Side-chain edits in a nanobody against a Streptomyces anti-sigma factor antagonist

The target was an anti-sigma factor antagonist from Streptomyces.

Target sequence: MTIHQPQPATPGPLPVNAPHGDFDEDTLPPLEIRIREAVNTHGGLILDAGNITFGDSTFLHLLLATHQQADLRIAAPSPAVTRLISIVGADQVLSIHPTVEAALHG

Starting nanobody, numbered sequentially rather than by an antibody scheme: ELQLVESGGGLVQAGGSLTVSCAASGRTSEIEIKGWSRQAPGKERELVAVIFSNGWDFYADTVKGRFTISRDNAKNTLYLQMNSLKPEDTAMYYCAAWTPSEPEYRYWGQGTQVTVSG

Folding the sequences together gives this model.
Amino acid sequence: MTIHQPQPATPGPLPVNAPHGDFDEDTLPPLEIRIREAVNTHGGLILDAGNITFGDSTFLHLLLATHQQADLRIAAPSPAVTRLISIVGADQVLSIHPTVEAALHG
Amino acid sequence: ELQLVESGGGLVQAGGSLTVSCAASGRTSEIEIKGWSRQAPGKERELVAVIFSNGWDFYADTVKGRFTISRDNAKNTLYLQMNSLKPEDTAMYYCAAWTPSEPEYRYWGQGTQVTVSG
């Protein structure tokens, strides 16, 4: 009798998370939870950053840490996110896409 | 005003090591992110390493395992220890800092040149 091992998750389309508003130490935890769940379930996510109006160093830390651990794709970053990810050249490391559609294709 | 001054660059042979330093002065208590970027001739500036106020660090894939970022908060000094240097590491190395009170003003030093001969 062959014991069935769970098959590795077939890569499906990455989930899209489209948060709104400001993200700092006080407001980040709900987003961090959703990101962690997407990473654990799907191996990554598309972060639609078009409606993020502010992010601080805690937010950038989350982006870089997620990138290091998973397939993080940042789509349509708002001007605030664009400025944040450009510090120290992080935009050259992160996976940045002009639209959600572009991020879906990789 | 926050000021950053890099030092320690020079000419080194491939396989060698070098440490560059960045002395910060002025409004250093507001700095939340410190890091190193580099720019080779004809290329865009790229991230090398960052360290956050909580001590978490991040490295670009091209340098991971060879470079180490560190800091001495008492001296307001950031370091980059570069080992196993390659000609591709030849660049102007810039110290950078970011503060939340000035999000549009990324602070860069004037850079220190690292040249790796092969």

Every structure and change in binding described here was predicted by computation, and none was measured.

The first variant combined p.Phe58Trp and p.Glu104Tyr. The binder's Phe58, in CDR2, lay against target Leu64, His67, Gln68 and Val93, while Glu104, in CDR3, formed a salt bridge with target Arg83. The pair was likely a setback for predicted binding. Trp58 lost target His67, and Tyr104 merely rested against Arg83. Either the bulkier ring or the missing charge could have been responsible, and the starting design stayed ahead.

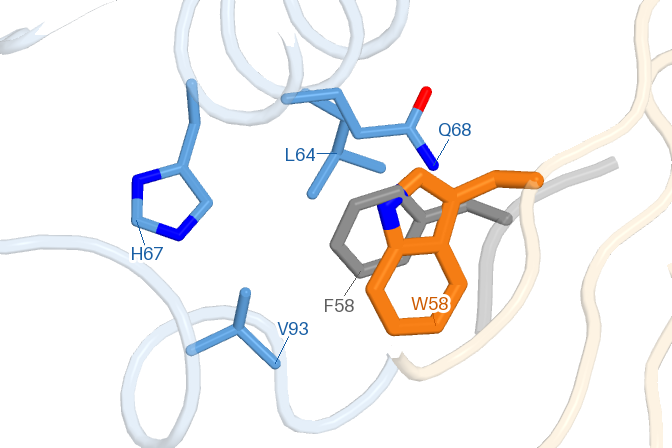
The edit p.Phe58Trp, with the old side chain gray, the new one orange, and target Leu64, His67, Gln68 and Val93 blue. Throughout, dashed lines are the polar contacts of just the one model drawn; the text goes by what most predictions agree on, which may be fewer bonds.

The edit p.Trp56Ser removed a CDR2 ring that covered target His61, Leu64 and Ala65. When it was introduced, predicted binding was left essentially unchanged, and it was not kept. Serine reached only His61 but hydrogen-bonded to it, which may have offset the lost packing.

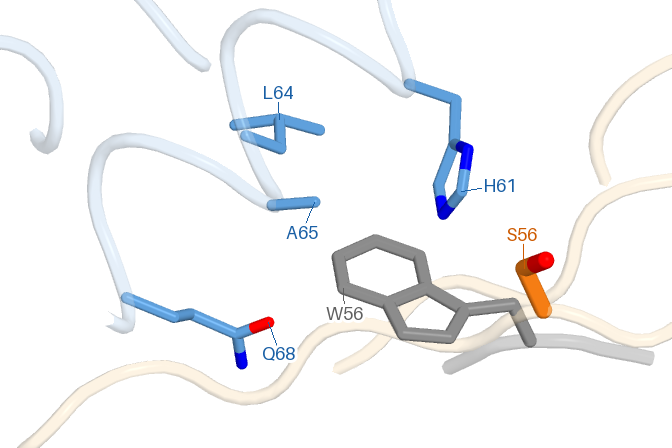
The edit p.Trp56Ser beside target His61, Leu64, Ala65 and Gln68.

Also in CDR2, p.Phe52Met replaced a ring seated on Leu60, His61 and Leu64 of a target helix. Think of this edit as a downgrade to predicted binding. Methionine kept Leu60 and His61 but lost Leu64, suggesting that a flexible chain covered the helix less well than a flat ring.

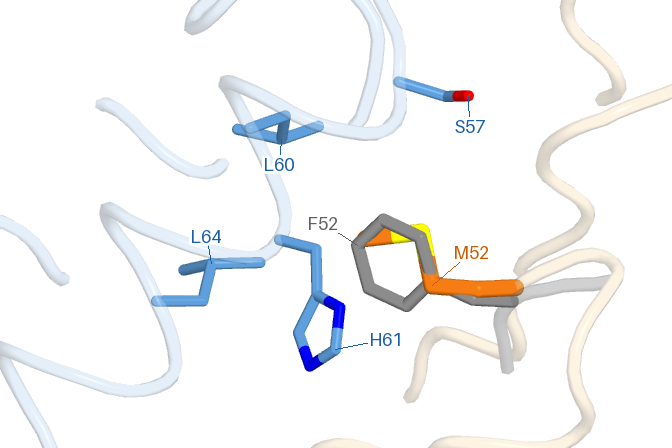
The edit p.Phe52Met beside target Ser57, Leu60, His61 and Leu64.

At the base of CDR3, p.Ala96Phe enlarged a residue touching target Val88. The prediction made it a likely improvement, and it became the best design so far. Phe96 still met Val88, and binder Arg106 gained a hydrogen bond to the backbone of target Ile87, although some packing elsewhere was lost. The ring probably buried the nonpolar valine more fully.

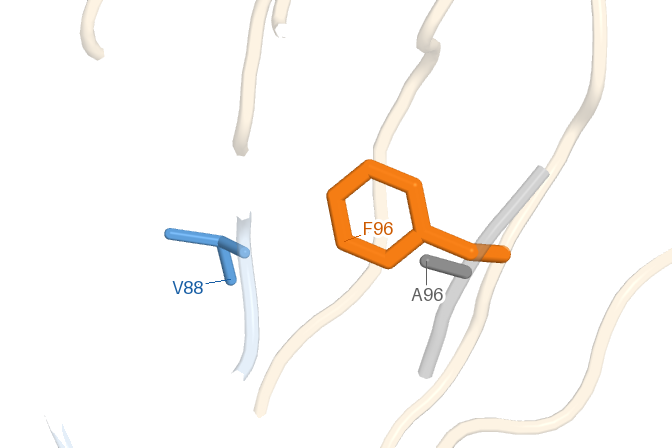
The edit p.Ala96Phe beside target Val88.

Next, p.Phe52Asn changed the binder ring that now spanned target Ser57, Leu60, His61 and Leu64. When it was introduced into the best design so far, modelled binding was greatly weakened. Asparagine retained only Ser57, and binder Phe58 lost target His67. A small polar amide was presumably an even poorer cover for the leucines than methionine.

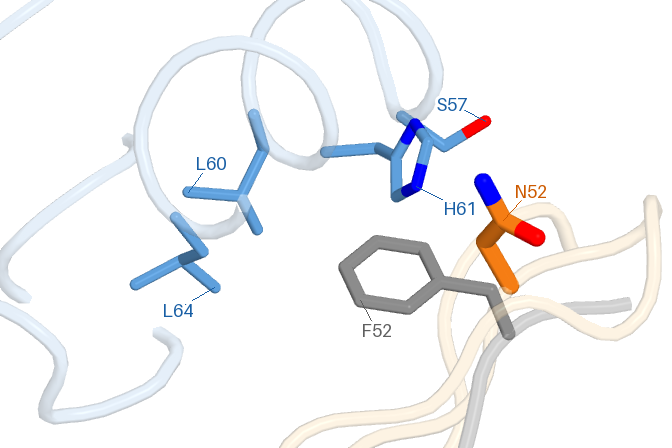
The edit p.Phe52Asn beside target Ser57, Leu60, His61 and Leu64.

Another variant paired p.Val50Tyr with p.Phe96Val. Binder Val50, in CDR2, only grazed target Leu64, and Phe96 leaned on target Val88. The pair amounted to a severe downgrade to predicted binding. The complex could not be modelled reliably, so contacts offered no explanation, and neither edit could be singled out.

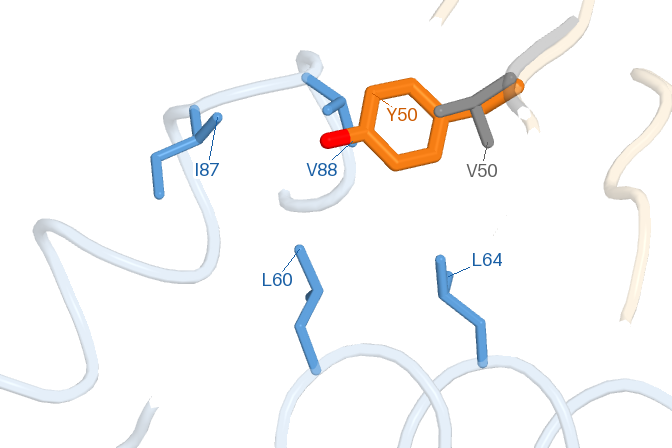
The edit p.Val50Tyr laid onto the earlier design's pose, with target Leu60, Leu64, Ile87 and Val88.

In CDR3, p.Arg106Gln replaced an arginine that hydrogen-bonded to the target backbone at Ser86 and Ile87 and lay against Ile87 and Val88. It was likely a wash for predicted binding and was not carried forward. Glutamine preserved the bond and packing with Ile87, so the positive charge and longer reach appeared dispensable.

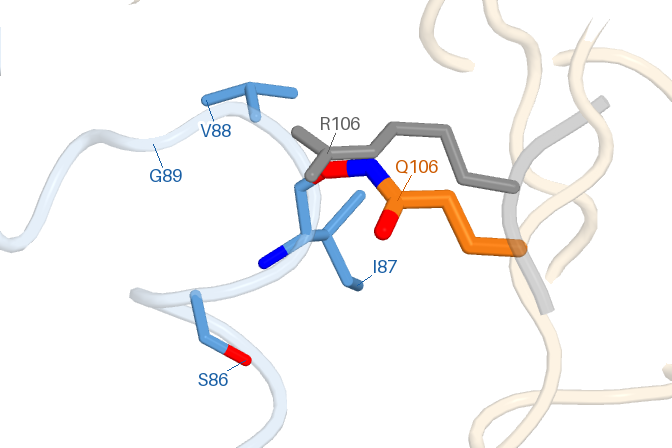
The edit p.Arg106Gln beside target Ser86, Ile87, Val88 and Gly89.

The edit p.Phe58Ser took away the binder ring lying on target Leu64, His67, Gln68 and Val93. When it was introduced, computed binding was sharply weakened. Serine offered only a hydrogen bond to Gln68, and binder Arg106 lost its bond to the backbone of target Ser86. A polar contact evidently could not replace broad nonpolar coverage here.

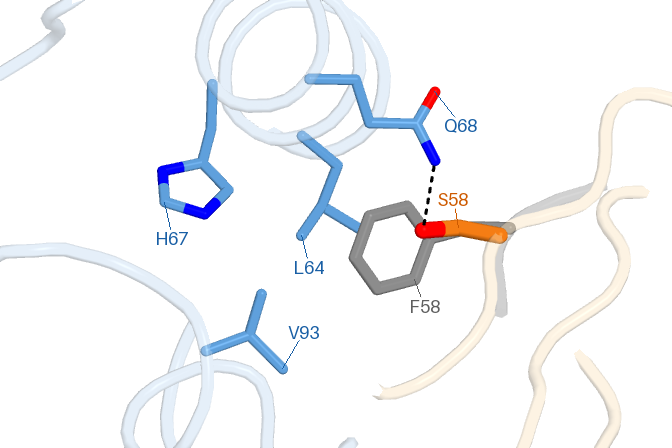
The edit p.Phe58Ser beside target Leu64, His67, Gln68 and Val93.

The edits p.Lys34Met and p.Arg106Ser came together. Binder Lys34, in CDR1, had no lasting contact with the target, whereas Arg106 engaged target Ser86, Ile87 and Val88. Think of the pair as a predicted upgrade to binding, and both edits were carried forward. Met34 likewise found no consistent partner, Ser106 kept just the backbone bond to Ile87, and binder Glu104 stopped packing against target Arg83. These contacts did not explain the gain, and neither edit was tested alone.

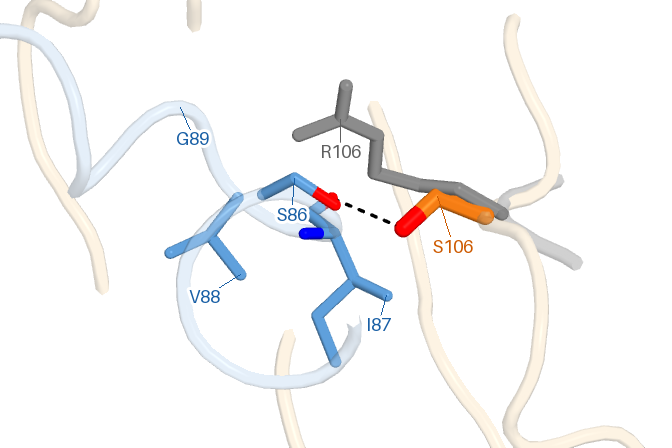
The edit p.Arg106Ser beside target Ser86, Ile87, Val88 and Gly89.

In CDR2, p.Asp57Ala removed a carboxylate from a residue that only brushed target Gln68. It was likely an improvement in predicted binding and joined the best design so far. Alanine was just as peripheral, so the contacts gave no reason. Possibly, removing a charge between binder Trp56 and Phe58 made that stretch easier to bury.

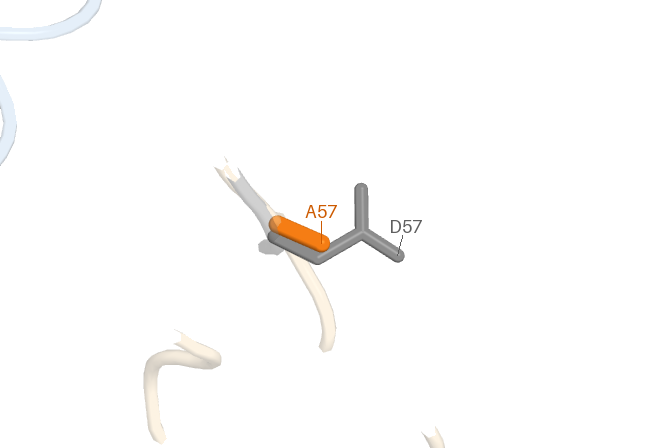
The edit p.Asp57Ala, with no target residue close enough to be drawn.

With p.Phe96Ala, the binder ring on target Val88 reverted to the starting methyl group. When this was introduced into the best design so far, predicted binding was essentially unchanged, and Phe96 stayed. Alanine still touched Val88, binder Ile33 and Leu47 gained contact with target Ile87 and Val93 respectively, and the bond from binder Ser106 moved to the Val88 backbone. The ring's earlier advantage seemed to depend on the surrounding sequence, which had since changed.

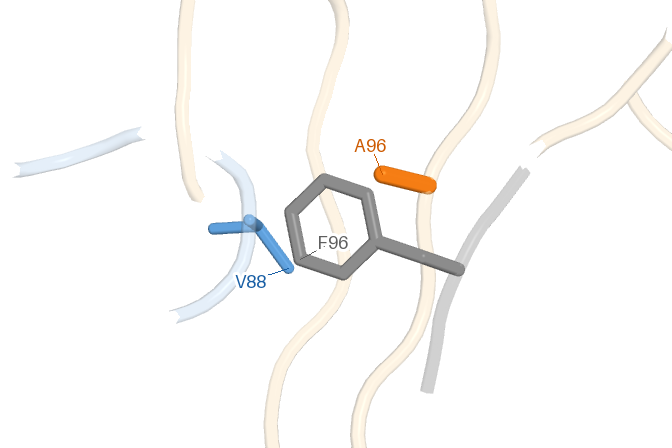
The edit p.Phe96Ala beside target Val88.

The edit p.Phe96Tyr added a hydroxyl to the same ring over target Val88. By prediction it was likely a wash, and it was set aside. Tyrosine held Val88 and binder Leu47 joined it there, while binder Ser106 lost its bond to target Ile87. The site apparently had room for the hydroxyl but little use for it.

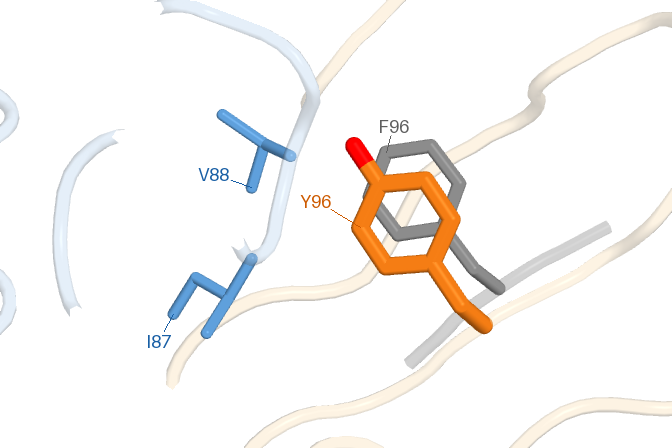
The edit p.Phe96Tyr beside target Ile87 and Val88.

Back in CDR2, p.Phe58Leu substituted a branched chain for the ring contacting target Leu64, His67, Gln68 and Val93. When it was introduced, binding was predicted to weaken. Leucine kept all of these partners except His67. Tryptophan and serine had also lost that contact, suggesting that the shape of phenylalanine mattered as well as its hydrophobicity.

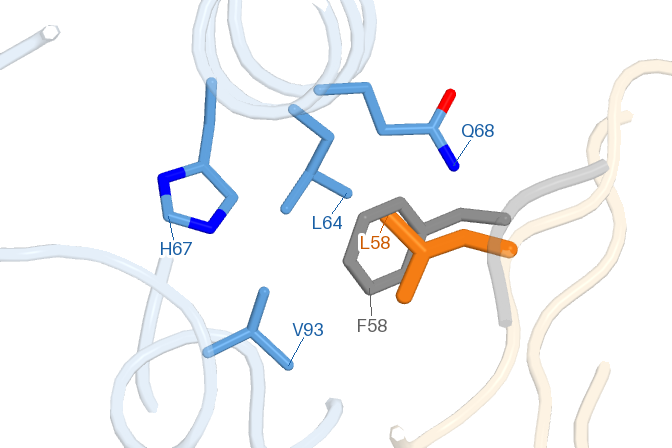
The edit p.Phe58Leu beside target Leu64, His67, Gln68 and Val93.

In CDR1, p.Ile33Asn put an amide where isoleucine rested on target Ser57. Think of it as a downgrade to modelled binding. Asparagine scarcely reached Ser57, and the nanobody shifted, separating its Phe52 from that serine and trading backbone bonds to target Gln92 for other framework contacts. Isoleucine may therefore have helped set the orientation of the whole binder.

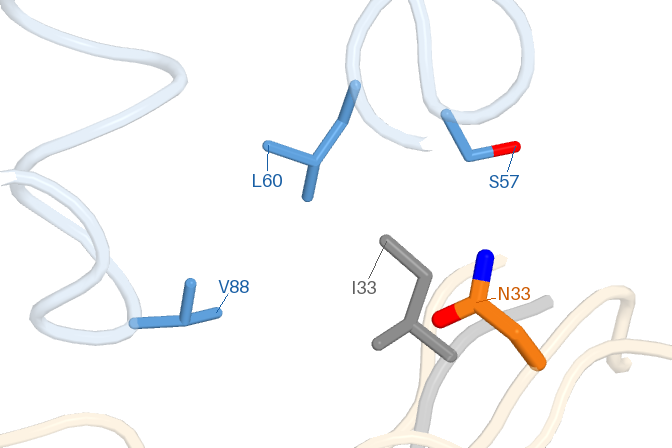
The edit p.Ile33Asn beside target Ser57, Leu60 and Val88.

The edit p.Ser106Thr added a methyl group to the binder residue hydrogen-bonded to the backbone of target Ile87. It was likely a wash for computed binding, so serine remained. Threonine made the same bond, and its methyl seemed to add nothing.

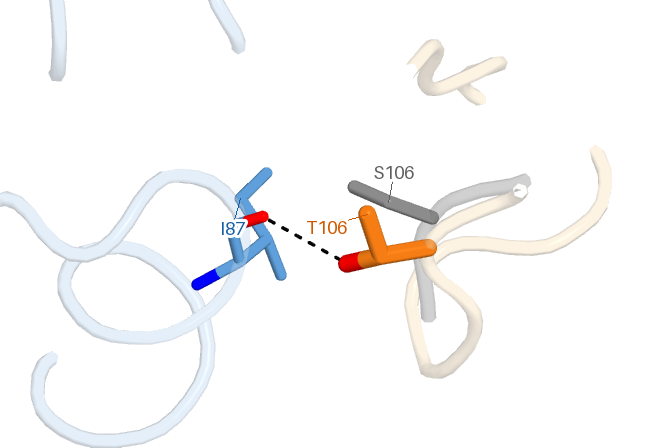
The edit p.Ser106Thr beside target Ile87.

One variant joined p.Trp56Ser to p.Trp98Gln. Binder Trp56 covered target His61, Leu64, Ala65 and Gln68, and Trp98, in CDR3, met target Ile87. When both edits were introduced, predicted binding was weakened. Ser56 hydrogen-bonded to His61, Gln98 still touched Ile87, and binder Phe58 exchanged target His67 and Val93 for His61 and Ala65. Glutamine may have shielded Ile87 poorly, but p.Trp56Ser had been neutral only in the starting design, so either edit could have contributed.

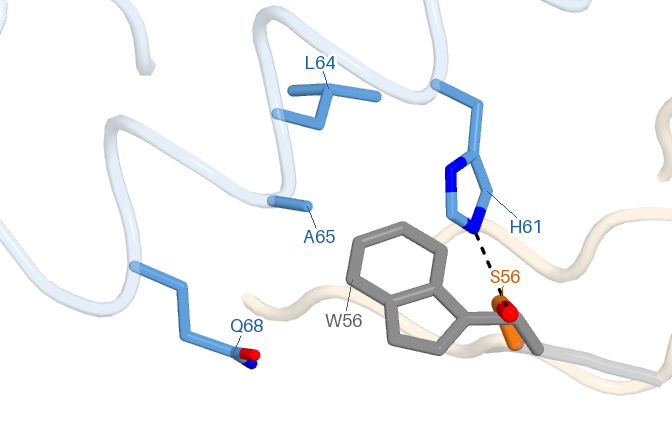
The edit p.Trp56Ser with target His61, Leu64, Ala65 and Gln68.

The edit p.Trp56Ser was also combined with p.Ser106Asp, changing the same helix-covering tryptophan and the binder serine bonded to target Ile87. This pair counted as a predicted downgrade to binding. Ser56 again bonded to target His61, and binder Phe58 made the same exchange of partners. Asp106 touched Ile87 without a hydrogen bond, perhaps because a carboxylate cannot donate one to a backbone carbonyl. That loss, the change around Phe58 or both might have explained the result.

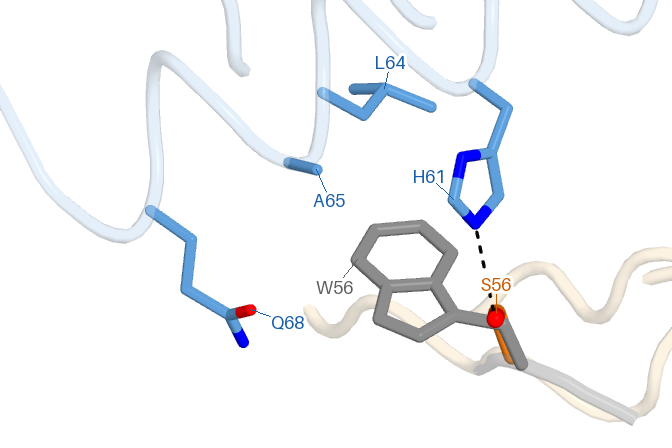
The edit p.Trp56Ser near target His61, Leu64, Ala65 and Gln68.

In another pairing, p.Val50Tyr accompanied p.Tyr105Arg. Binder Val50 now sat against target Val88, and Tyr105, in CDR3, only skimmed target Ile87. The pair was likely a major setback for predicted binding. Yet Tyr50 contacted target Leu64 and Val88 and hydrogen-bonded to the backbone of Val88 and Ala90, while binder Trp98 and Ser106 gained packing and Arg105 stayed marginal. The added contacts did not explain the loss. Both variants containing Tyr50 fared very badly, hinting at crowding, although that edit was never isolated.

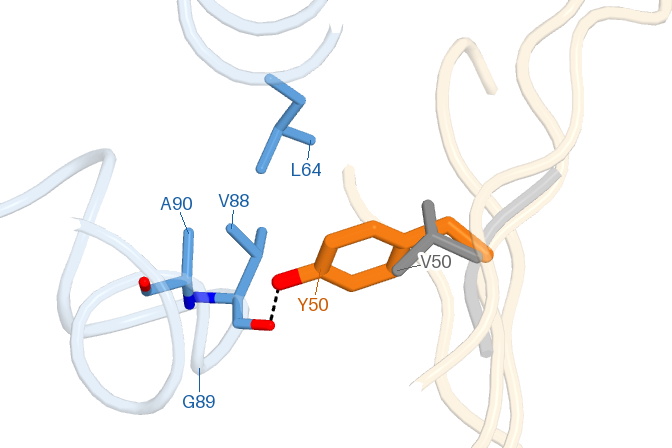
The edit p.Val50Tyr beside target Leu64, Val88, Gly89 and Ala90.

The best design overall carried p.Lys34Met, p.Asp57Ala, p.Ala96Phe and p.Arg106Ser. It was predicted to bind far better than the start, with a confidently modelled interface.

Final sequence: ELQLVESGGGLVQAGGSLTVSCAASGRTSEIEIMGWSRQAPGKERELVAVIFSNGWAFYADTVKGRFTISRDNAKNTLYLQMNSLKPEDTAMYYCFAWTPSEPEYSYWGQGTQVTVSG

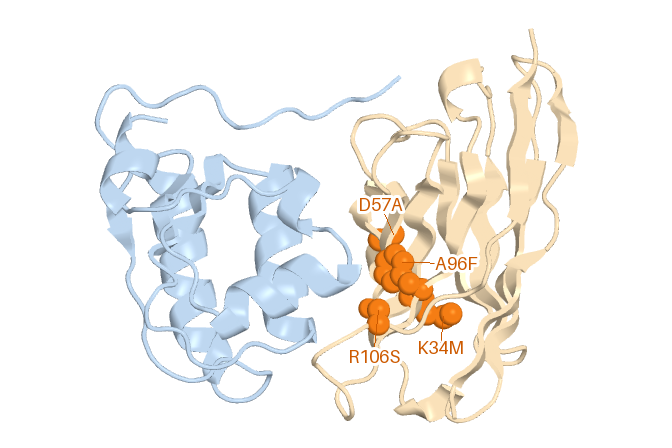
The final complex, with the target pale blue, the binder pale orange, and side chains that differ from the start as orange spheres.

For this target, the predictions favored aromatic coverage of the helical surface from Ser57 to Gln68. Binder Phe52 and Phe58 carried that part of the interface, where aliphatic replacements did worse and small polar ones far worse. Binder Ile33 was preferred to asparagine beside target Ser57. The binder's Trp56 could give way to serine alone in the starting design, but keeping both Trp56 and Trp98 was the safer choice.

Around target Ile87 and Val88, the predictions allowed more freedom. Binder position 96 accepted phenylalanine, tyrosine or alanine in the final background, and position 106 suited a hydrogen-bond donor such as serine or threonine. At the margins, they favored alanine over aspartate at binder position 57, and Met34 together with Ser106. With less certainty, since these edits came only in pairs, they argued against tyrosine at binder position 50, glutamine at 98 and aspartate at 106. Above all, they favored keeping well-fitted rings on the target's nonpolar patch over trading them for polar side chains.